# Shaping a minibinder for an RTX toxin-activating acyltransferase

A methionine on a helix sits at the heart of this binding site, with hydrophobic side chains around it and a glutamate and a lysine nearby. It belongs to our target, a bacterial RTX toxin-activating lysine-acyltransferase, which we approach with a 71-residue helical minibinder.

Target sequence: MTHKNNGDTGASPFTHDAPEGAVRSVSQVFGEVVWLMSQSPLHKNFFIADLEWMIMVPVMLKQFRMFYDQDKPIGCAFWGTVSDEVEERLKSGNAKLKPQDWKSGDNLWCIEVIAPFGGHEAMLQDLKENVFAEREISYLWNEDGKGVVKSV

Starting binder: SLPEDDTIDFLLGFSGLTIYVLLFADEDMKKAFRKMVKDAMASGDPERIRKVKELIRRAKEAYEEWKRENQ

Structure prediction before any mutation:
């Protein structure tokens, strides 16, 4: 059960939602996500046009989770339940989804994790344990410039 | 969940086809949007009413344009 990693201390405690008395608007969530992207070497070169399909659609579908260290956003994750056709596109390395793709079937995929300060594995594990009832989550991982399908 | 009034403004920022897909093709979102429209009408707030009507108009226009381009 317990995972120990002496070389990865980035898996720190975090919370998932704004406190009950601190309601975040959609625009506040969007601003926090864009700020996280700006801090991420992997995400800072996305076009503004990518925000609609990658961020705004899953936010509207409530298929996202924010991660905080107290009041500071430290990461976010976006998922889809996709058809077999969409899954095949994802496995080929094409993670760009049309609006209808995000909720097109039963294959659970984490489409994007933005974790510029580390902790992506802990965030994926948190989704598995706390959002998806230990359901397997597929995702793409860049391994030496090559996209590899992984799961947690 | 997110505040409803901010959600309407956020939706108005999408392309018309994306608005259509989100609000009219997905059953869960369609149900949520019907409630949003009902609440806007019940509020009597002319700006909220105008905004939800604008969402419907833009989605309809985008869908009709898509149909013409793909026939």
């Amino acid at each position: 059960m317990t995972h120990k990693n002496n070389g990865d201390t980035g898996a720190s405690p975090f919370t998932h939602d704004a406190p009950e008395g601190a309601v975040r608007s959609v625009s506040q969530v969007f601003g926090e996500v864009v700020w996280l992207m700006s801090q991420s070497p992997l995400h800072k070169n996305f076009f503004i046009a990518d925000l609609e399909w990658m961020i705004m659609v899953p936010v509207m579908l409530k298929q996202f989770r924010m991660f905080y260290d107290q009041d500071k956003p430290i990461g976010c994750a976006f998922w889809g339940t996709v058809s077999d056709e969409v899954e095949e596109r994802l496995k080929s390395g094409n993670a760009k989804l049309k609006p209808q793709d995000w909720k097109s079937g039963d294959n659970l995929w984490c489409i994007e994790v933005i974790a510029p300060f580390g902790g992506h594995e802990a965030m994926l594990q948190d989704l598995k344990e706390n959002v998806f009832a230990e359901r397997e989550i597929s995702y793409l991982w860049n391994e030496d410039g090559k996209g590899v399908v992984k799961s947690v | 969940s997110l505040p409803e009034d901010d959600t309407i403004d956020f939706l108005l920022g999408f392309s018309g086809l994306t608005i259509y897909v989100l609000l009219f093709a997905d059953e869960d979102m369609k149900k949520a949007f019907r409630k949003m429209v009902k609440d806007a009408m019940a509020s009597g707030d002319p700006e909220r009413i105008r905004k939800v009507k604008e969402l419907i108009r833009r989605a309809k226009e985008a869908y009709e344009e898509w149909k013409r381009e793909n026939q």

Every structure and binding outcome here comes from computational prediction, not from measurement.

That methionine is the target's Met60, and the starting binder surrounds it with Thr7, Leu11, Phe14, Leu22 and Met29. Each design makes one replacement in the binder and is compared with the parent sequence, meaning the best one so far.

## Design 1: L11F

Leu11, in the binder's first helix, rests against target Met60. Is predicted binding worse or better with L11F? Worse. The variant has no reliable placement on the target, perhaps because a rigid ring fits poorly into a space that suits leucine.

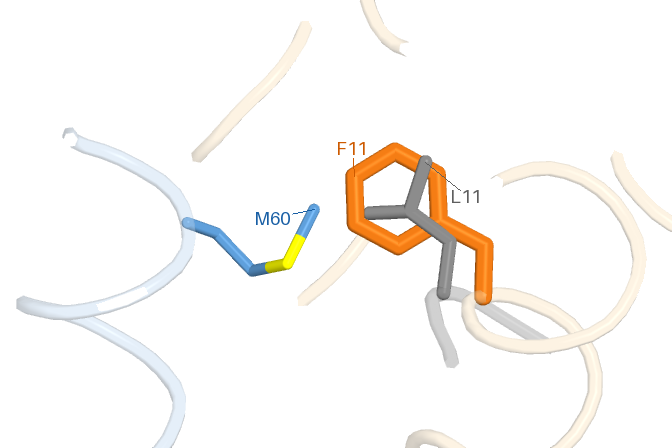
L11F beside target Met60, with the old side chain in gray, the new one in orange and target residues in blue. In every panel, a dashed line is a polar contact in that particular model; only those that persist from model to model count as bonds in the text.

## Design 2: D6S

Asp6, also in the first helix, touches target Ser27 and hydrogen-bonds to its backbone. Is predicted binding preserved in the D6S variant? No, it's reduced, and the pose becomes uncertain. Serine is polar, but probably lacks the reach and charge to stand in for a carboxylate.

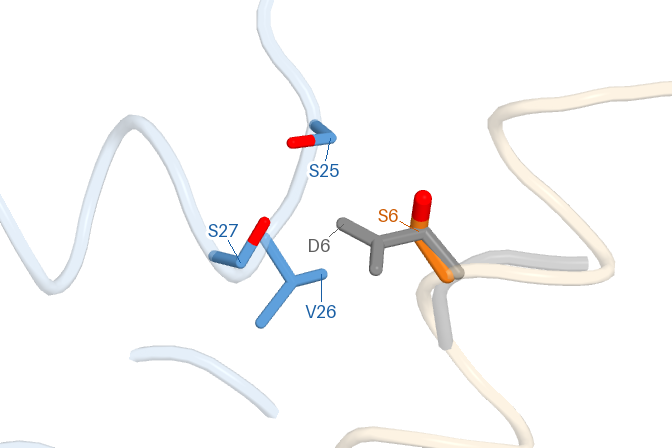
D6S, laid onto the parent's pose, with target Ser25, Val26 and Ser27.

## Design 3: L11I

L11I swaps the leucine touching target Met60 for its isomer. How does that affect modelled binding? Unfavourably: binding suffers, and no dependable pose emerges. Isoleucine branches closer to the backbone, so shape seems to matter here as well as hydrophobicity.

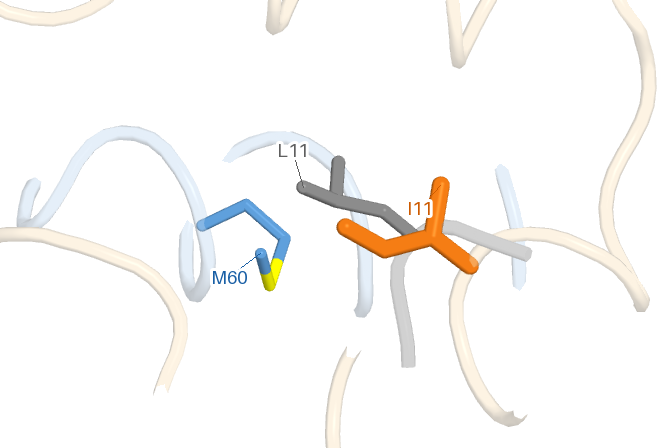
L11I next to target Met60.

## Design 4: T18L

Thr18, in the binder's second helix, hydrogen-bonds to target Glu52 and touches Pro99. Does T18L improve predicted binding? No, it makes it worse, leaving the binder's position in doubt. Leucine cannot donate that hydrogen bond, which is a likely cost.

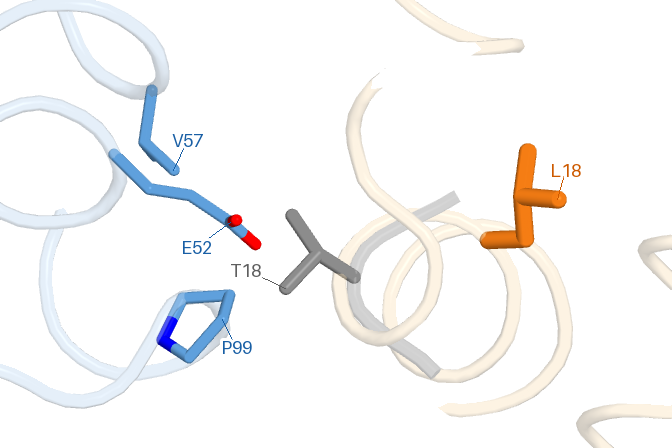
T18L, laid onto the parent's pose, with target Glu52, Val57 and Pro99.

## Design 5: L22M

Leu22, further along the second helix, lies against target Met60 and Leu61. What is the computed verdict on L22M? Detrimental, with no trustworthy binding arrangement. A flexible, unbranched methionine may fill this spot less snugly.

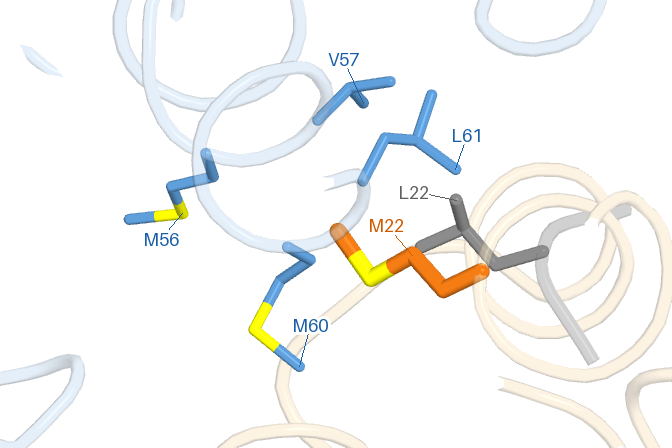
L22M among target Met56, Val57, Met60 and Leu61.

## Design 6: T18V

T18V keeps the shape of the threonine that meets target Glu52 and Pro99, exchanging its hydroxyl for a methyl. Is predicted binding worse or better? Worse, and the pose is unresolved. Since the size hardly changes, this points to the hydroxyl's bond with Glu52 as the thing that matters.

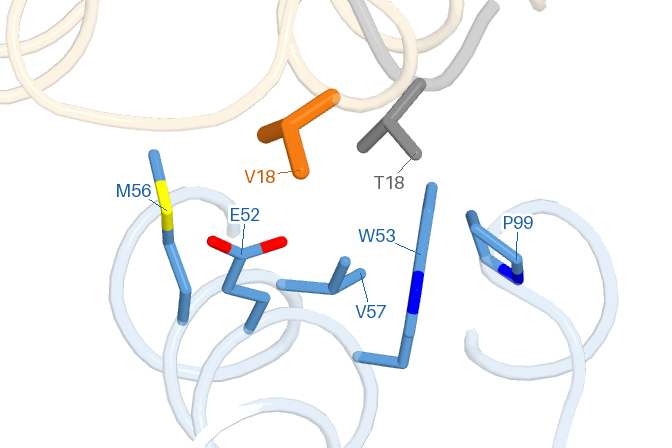
T18V near target Glu52, Met56, Val57 and Pro99.

## Design 7: F10P

Phe10, in the first helix, nestles against target Val26, Phe30 and Met56. Is modelled binding preserved in the F10P variant? No, it's reduced, and the binder cannot be placed with confidence. Proline removes the aromatic ring and tends to disrupt helices, and either effect could be responsible.

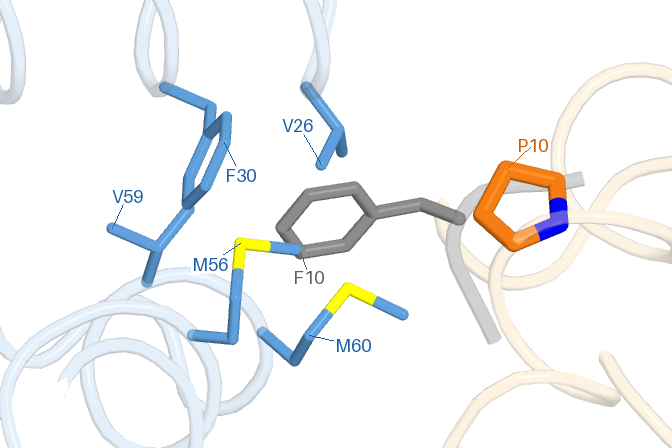
F10P facing target Val26, Phe30, Met56 and Met60.

## Design 8: T18Y

T18Y puts a phenol in place of the threonine bonded to target Glu52 and touching Pro99. What is the predicted effect? Unfavourable: binding suffers, with no convincing pose. Tyrosine has a hydroxyl, but probably holds it too far out to make the same bond.

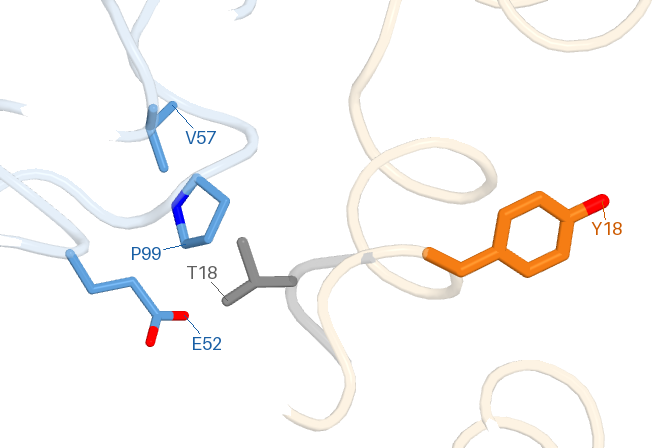
T18Y, laid onto the parent's pose, with target Glu52, Val57 and Pro99.

## Design 9: L2W

Leu2, in the loop at the binder's N-terminus, makes no consistent contact with the target. Does L2W improve predicted binding? Yes, greatly. Trp2 settles against target Ser25, Val26, Val29, Val59, Lys62 and Phe64. Its broad indole appears to anchor a loose end on a largely hydrophobic patch. The L2W variant becomes the parent sequence.

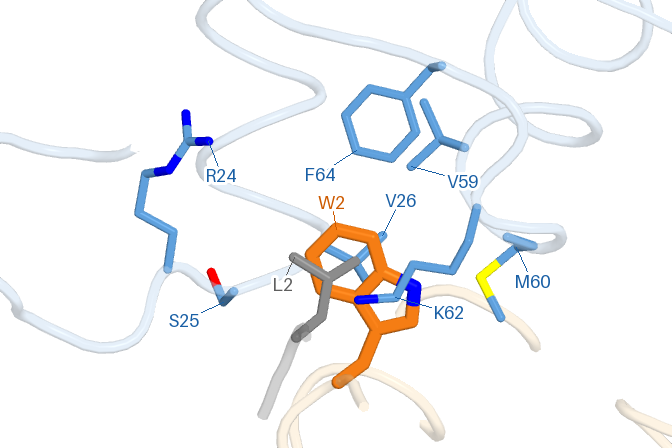
L2W with target Ser25, Val26, Val59, Lys62 and Phe64.

## Design 10: D6H

In this parent, Asp6 hydrogen-bonds to target Ser25 and Ser27, and to the backbone of Val26 and Ser27. What is the computed verdict on D6H? Strongly detrimental, and the pose is no longer reliable. A histidine ring probably cannot accept hydrogen bonds from all these closely spaced donors as a carboxylate can.

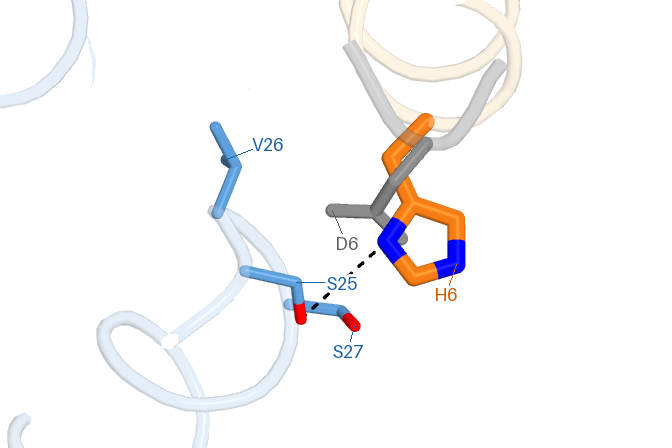
D6H beside target Ser25, Val26 and Ser27.

## Design 11: W2I

Trp2 covers the target patch that includes Val26, Val59 and Phe64. Is predicted binding worse or better with W2I? Far worse. Ile2 only grazes target Val26. The binder's Asp6 also loses its packing against target Ser25, although Phe10 gains a contact with Ser27. Like leucine, isoleucine seems too small to span the patch.

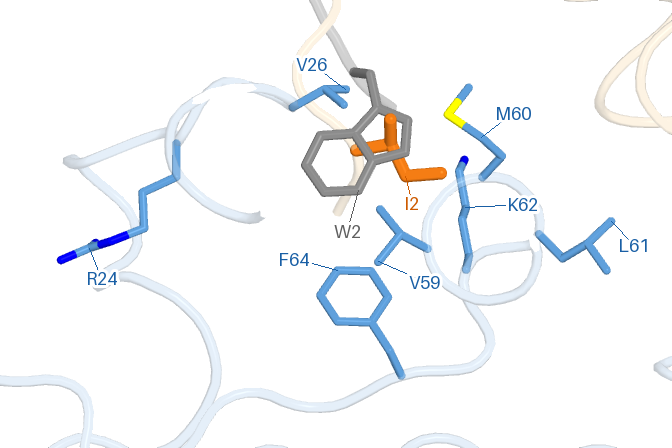
W2I with target Val26, Val59, Lys62 and Phe64.

## Design 12: D26Y

The binder's Asp26, in the loop after its second helix, forms a salt bridge with target Lys103. Is predicted binding preserved in the D26Y variant? Preserved and greatly improved. Tyr26 lies against target Leu61, Gln100 and Lys103 and hydrogen-bonds to the backbone of Pro99, Gln100 and Lys103. The binder's Phe14 also picks up target Val57.

Ring packing and backbone hydrogen bonds together appear to outweigh an ion pair, which is often worth little when exposed to water. L2W/D26Y becomes the parent sequence.

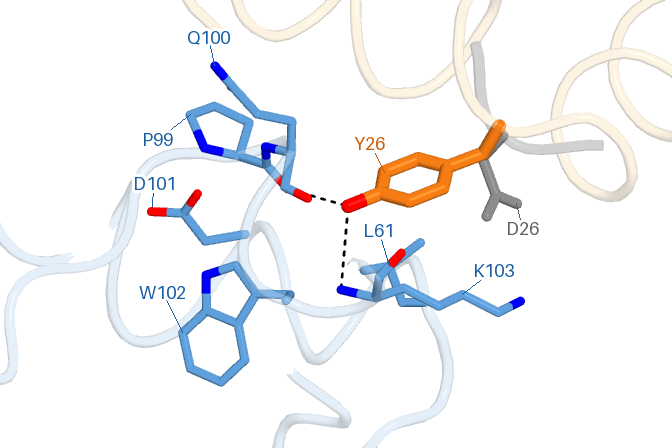
D26Y with target Leu61, Pro99, Gln100 and Lys103.

## Design 13: D6F

D6F puts an aromatic ring where Asp6 hydrogen-bonds to the target's Ser25–Ser27 stretch. How does that affect modelled binding? Very unfavourably. Phe6 touches target Met60 instead, and the hydrogen bonds are gone. Trp2 gains a bond to the backbone of target Val59, but Pro3 loses target Ser25 and Phe14 loses Val57. A new hydrophobic contact seems a poor exchange for the carboxylate's network.

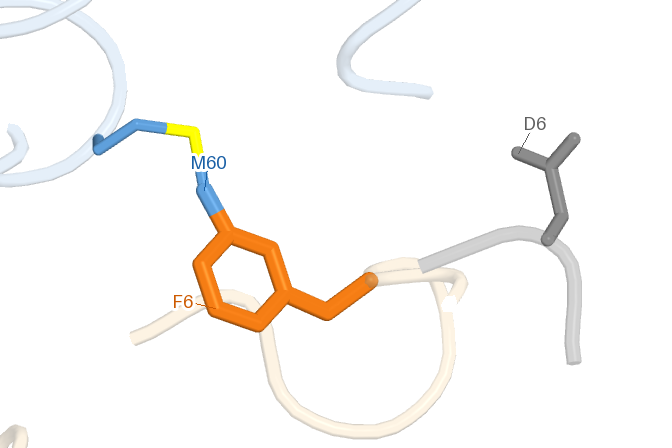
D6F near target Met60, with the parent binder laid onto the new pose.

## Design 14: V21E

Val21, in the second helix, touches target Pro99 and Gln100. Does V21E improve predicted binding? No, it makes it worse. Glu21 keeps Pro99 but loses Gln100, and its charge finds no partner. A compact nonpolar group probably suits this spot better.

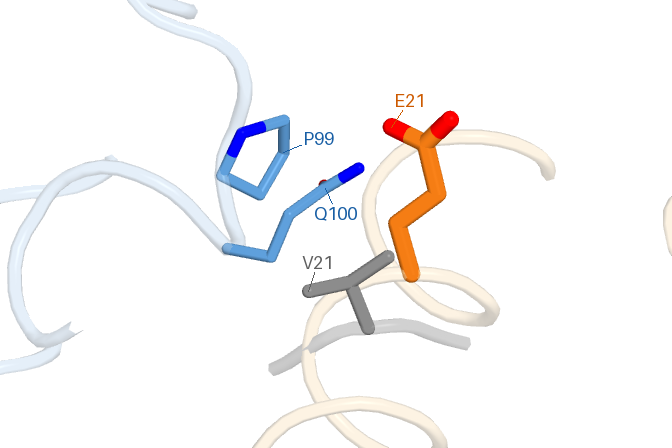
V21E beside target Pro99 and Gln100.

## Design 15: D28S

Asp28, in the binder's third helix, forms a salt bridge with target Lys103. What is the computed verdict on D28S? Roughly neutral. Ser28 only brushes the lysine, suggesting that this salt bridge contributes little. The parent sequence keeps Asp28.

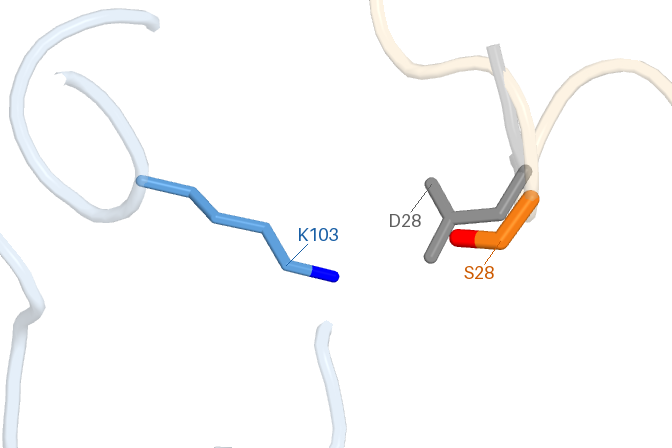
D28S near target Lys103.

## Design 16: L22W

L22W enlarges the side chain that rests on target Met60 and Leu61. Is predicted binding worse or better? Far worse, with no credible pose. The indole is probably too bulky, and together with L22M this suggests a space fitted to leucine's shape.

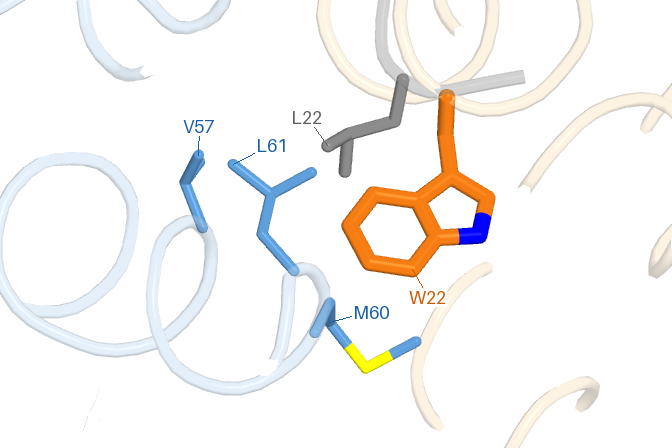
L22W with target Val57, Met60 and Leu61.

## Design 17: F14M

Phe14, in the loop between the binder's first two helices, touches target Glu52, Met56, Val57 and Met60. Is predicted binding preserved in the F14M variant? Preserved and improved. Met14 touches only Glu52 and Met56, while the binder's Thr7 regains contact with Met60. The contacts alone don't explain the gain, though a flexible side chain may let its neighbours settle more comfortably. F14M is carried forward.

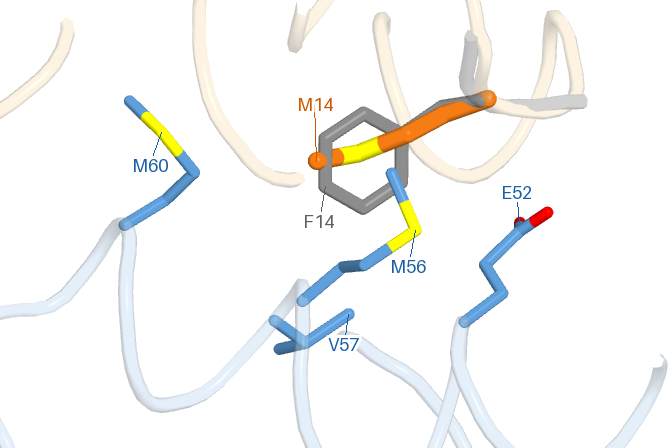
F14M among target Glu52, Met56, Val57 and Met60.

## What this target wants from a binder

The best design is L2W/F14M/D26Y, which is predicted to bind far better than the starting binder and has a confidently modelled interface.

Final binder: SWPEDDTIDFLLGMSGLTIYVLLFAYEDMKKAFRKMVKDAMASGDPERIRKVKELIRRAKEAYEEWKRENQ

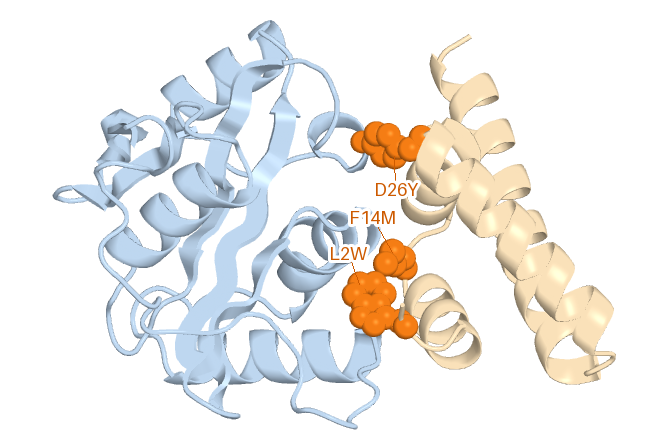
The final complex, with the target in pale blue, the binder in pale orange and the side chains of L2W/F14M/D26Y as orange spheres.

The predictions favor an aromatic anchor on each side of the hydrophobic core. Tryptophan at binder position 2 covers the target's Val26, Val59 and Phe64 patch. Tyrosine at position 26 meets target Leu61 and hydrogen-bonds to the backbone around Gln100.

In the core, they favor keeping binder Leu11 and Leu22 against target Met60, and Phe10 against Val26, Phe30 and Met56. Methionine is preferred to phenylalanine at position 14, and valine to glutamate at position 21.

Among the polar contacts, the predictions favor binder Asp6 for the target's Ser25–Ser27 stretch and Thr18 for Glu52, since every replacement tried at either position fares worse. Salt bridges to target Lys103 look dispensable.

What they disfavor is extra bulk or altered branching at the core leucines, proline in the first helix, a smaller aliphatic side chain at position 2, and any trade of those well-placed hydrogen bonds for hydrophobic surface.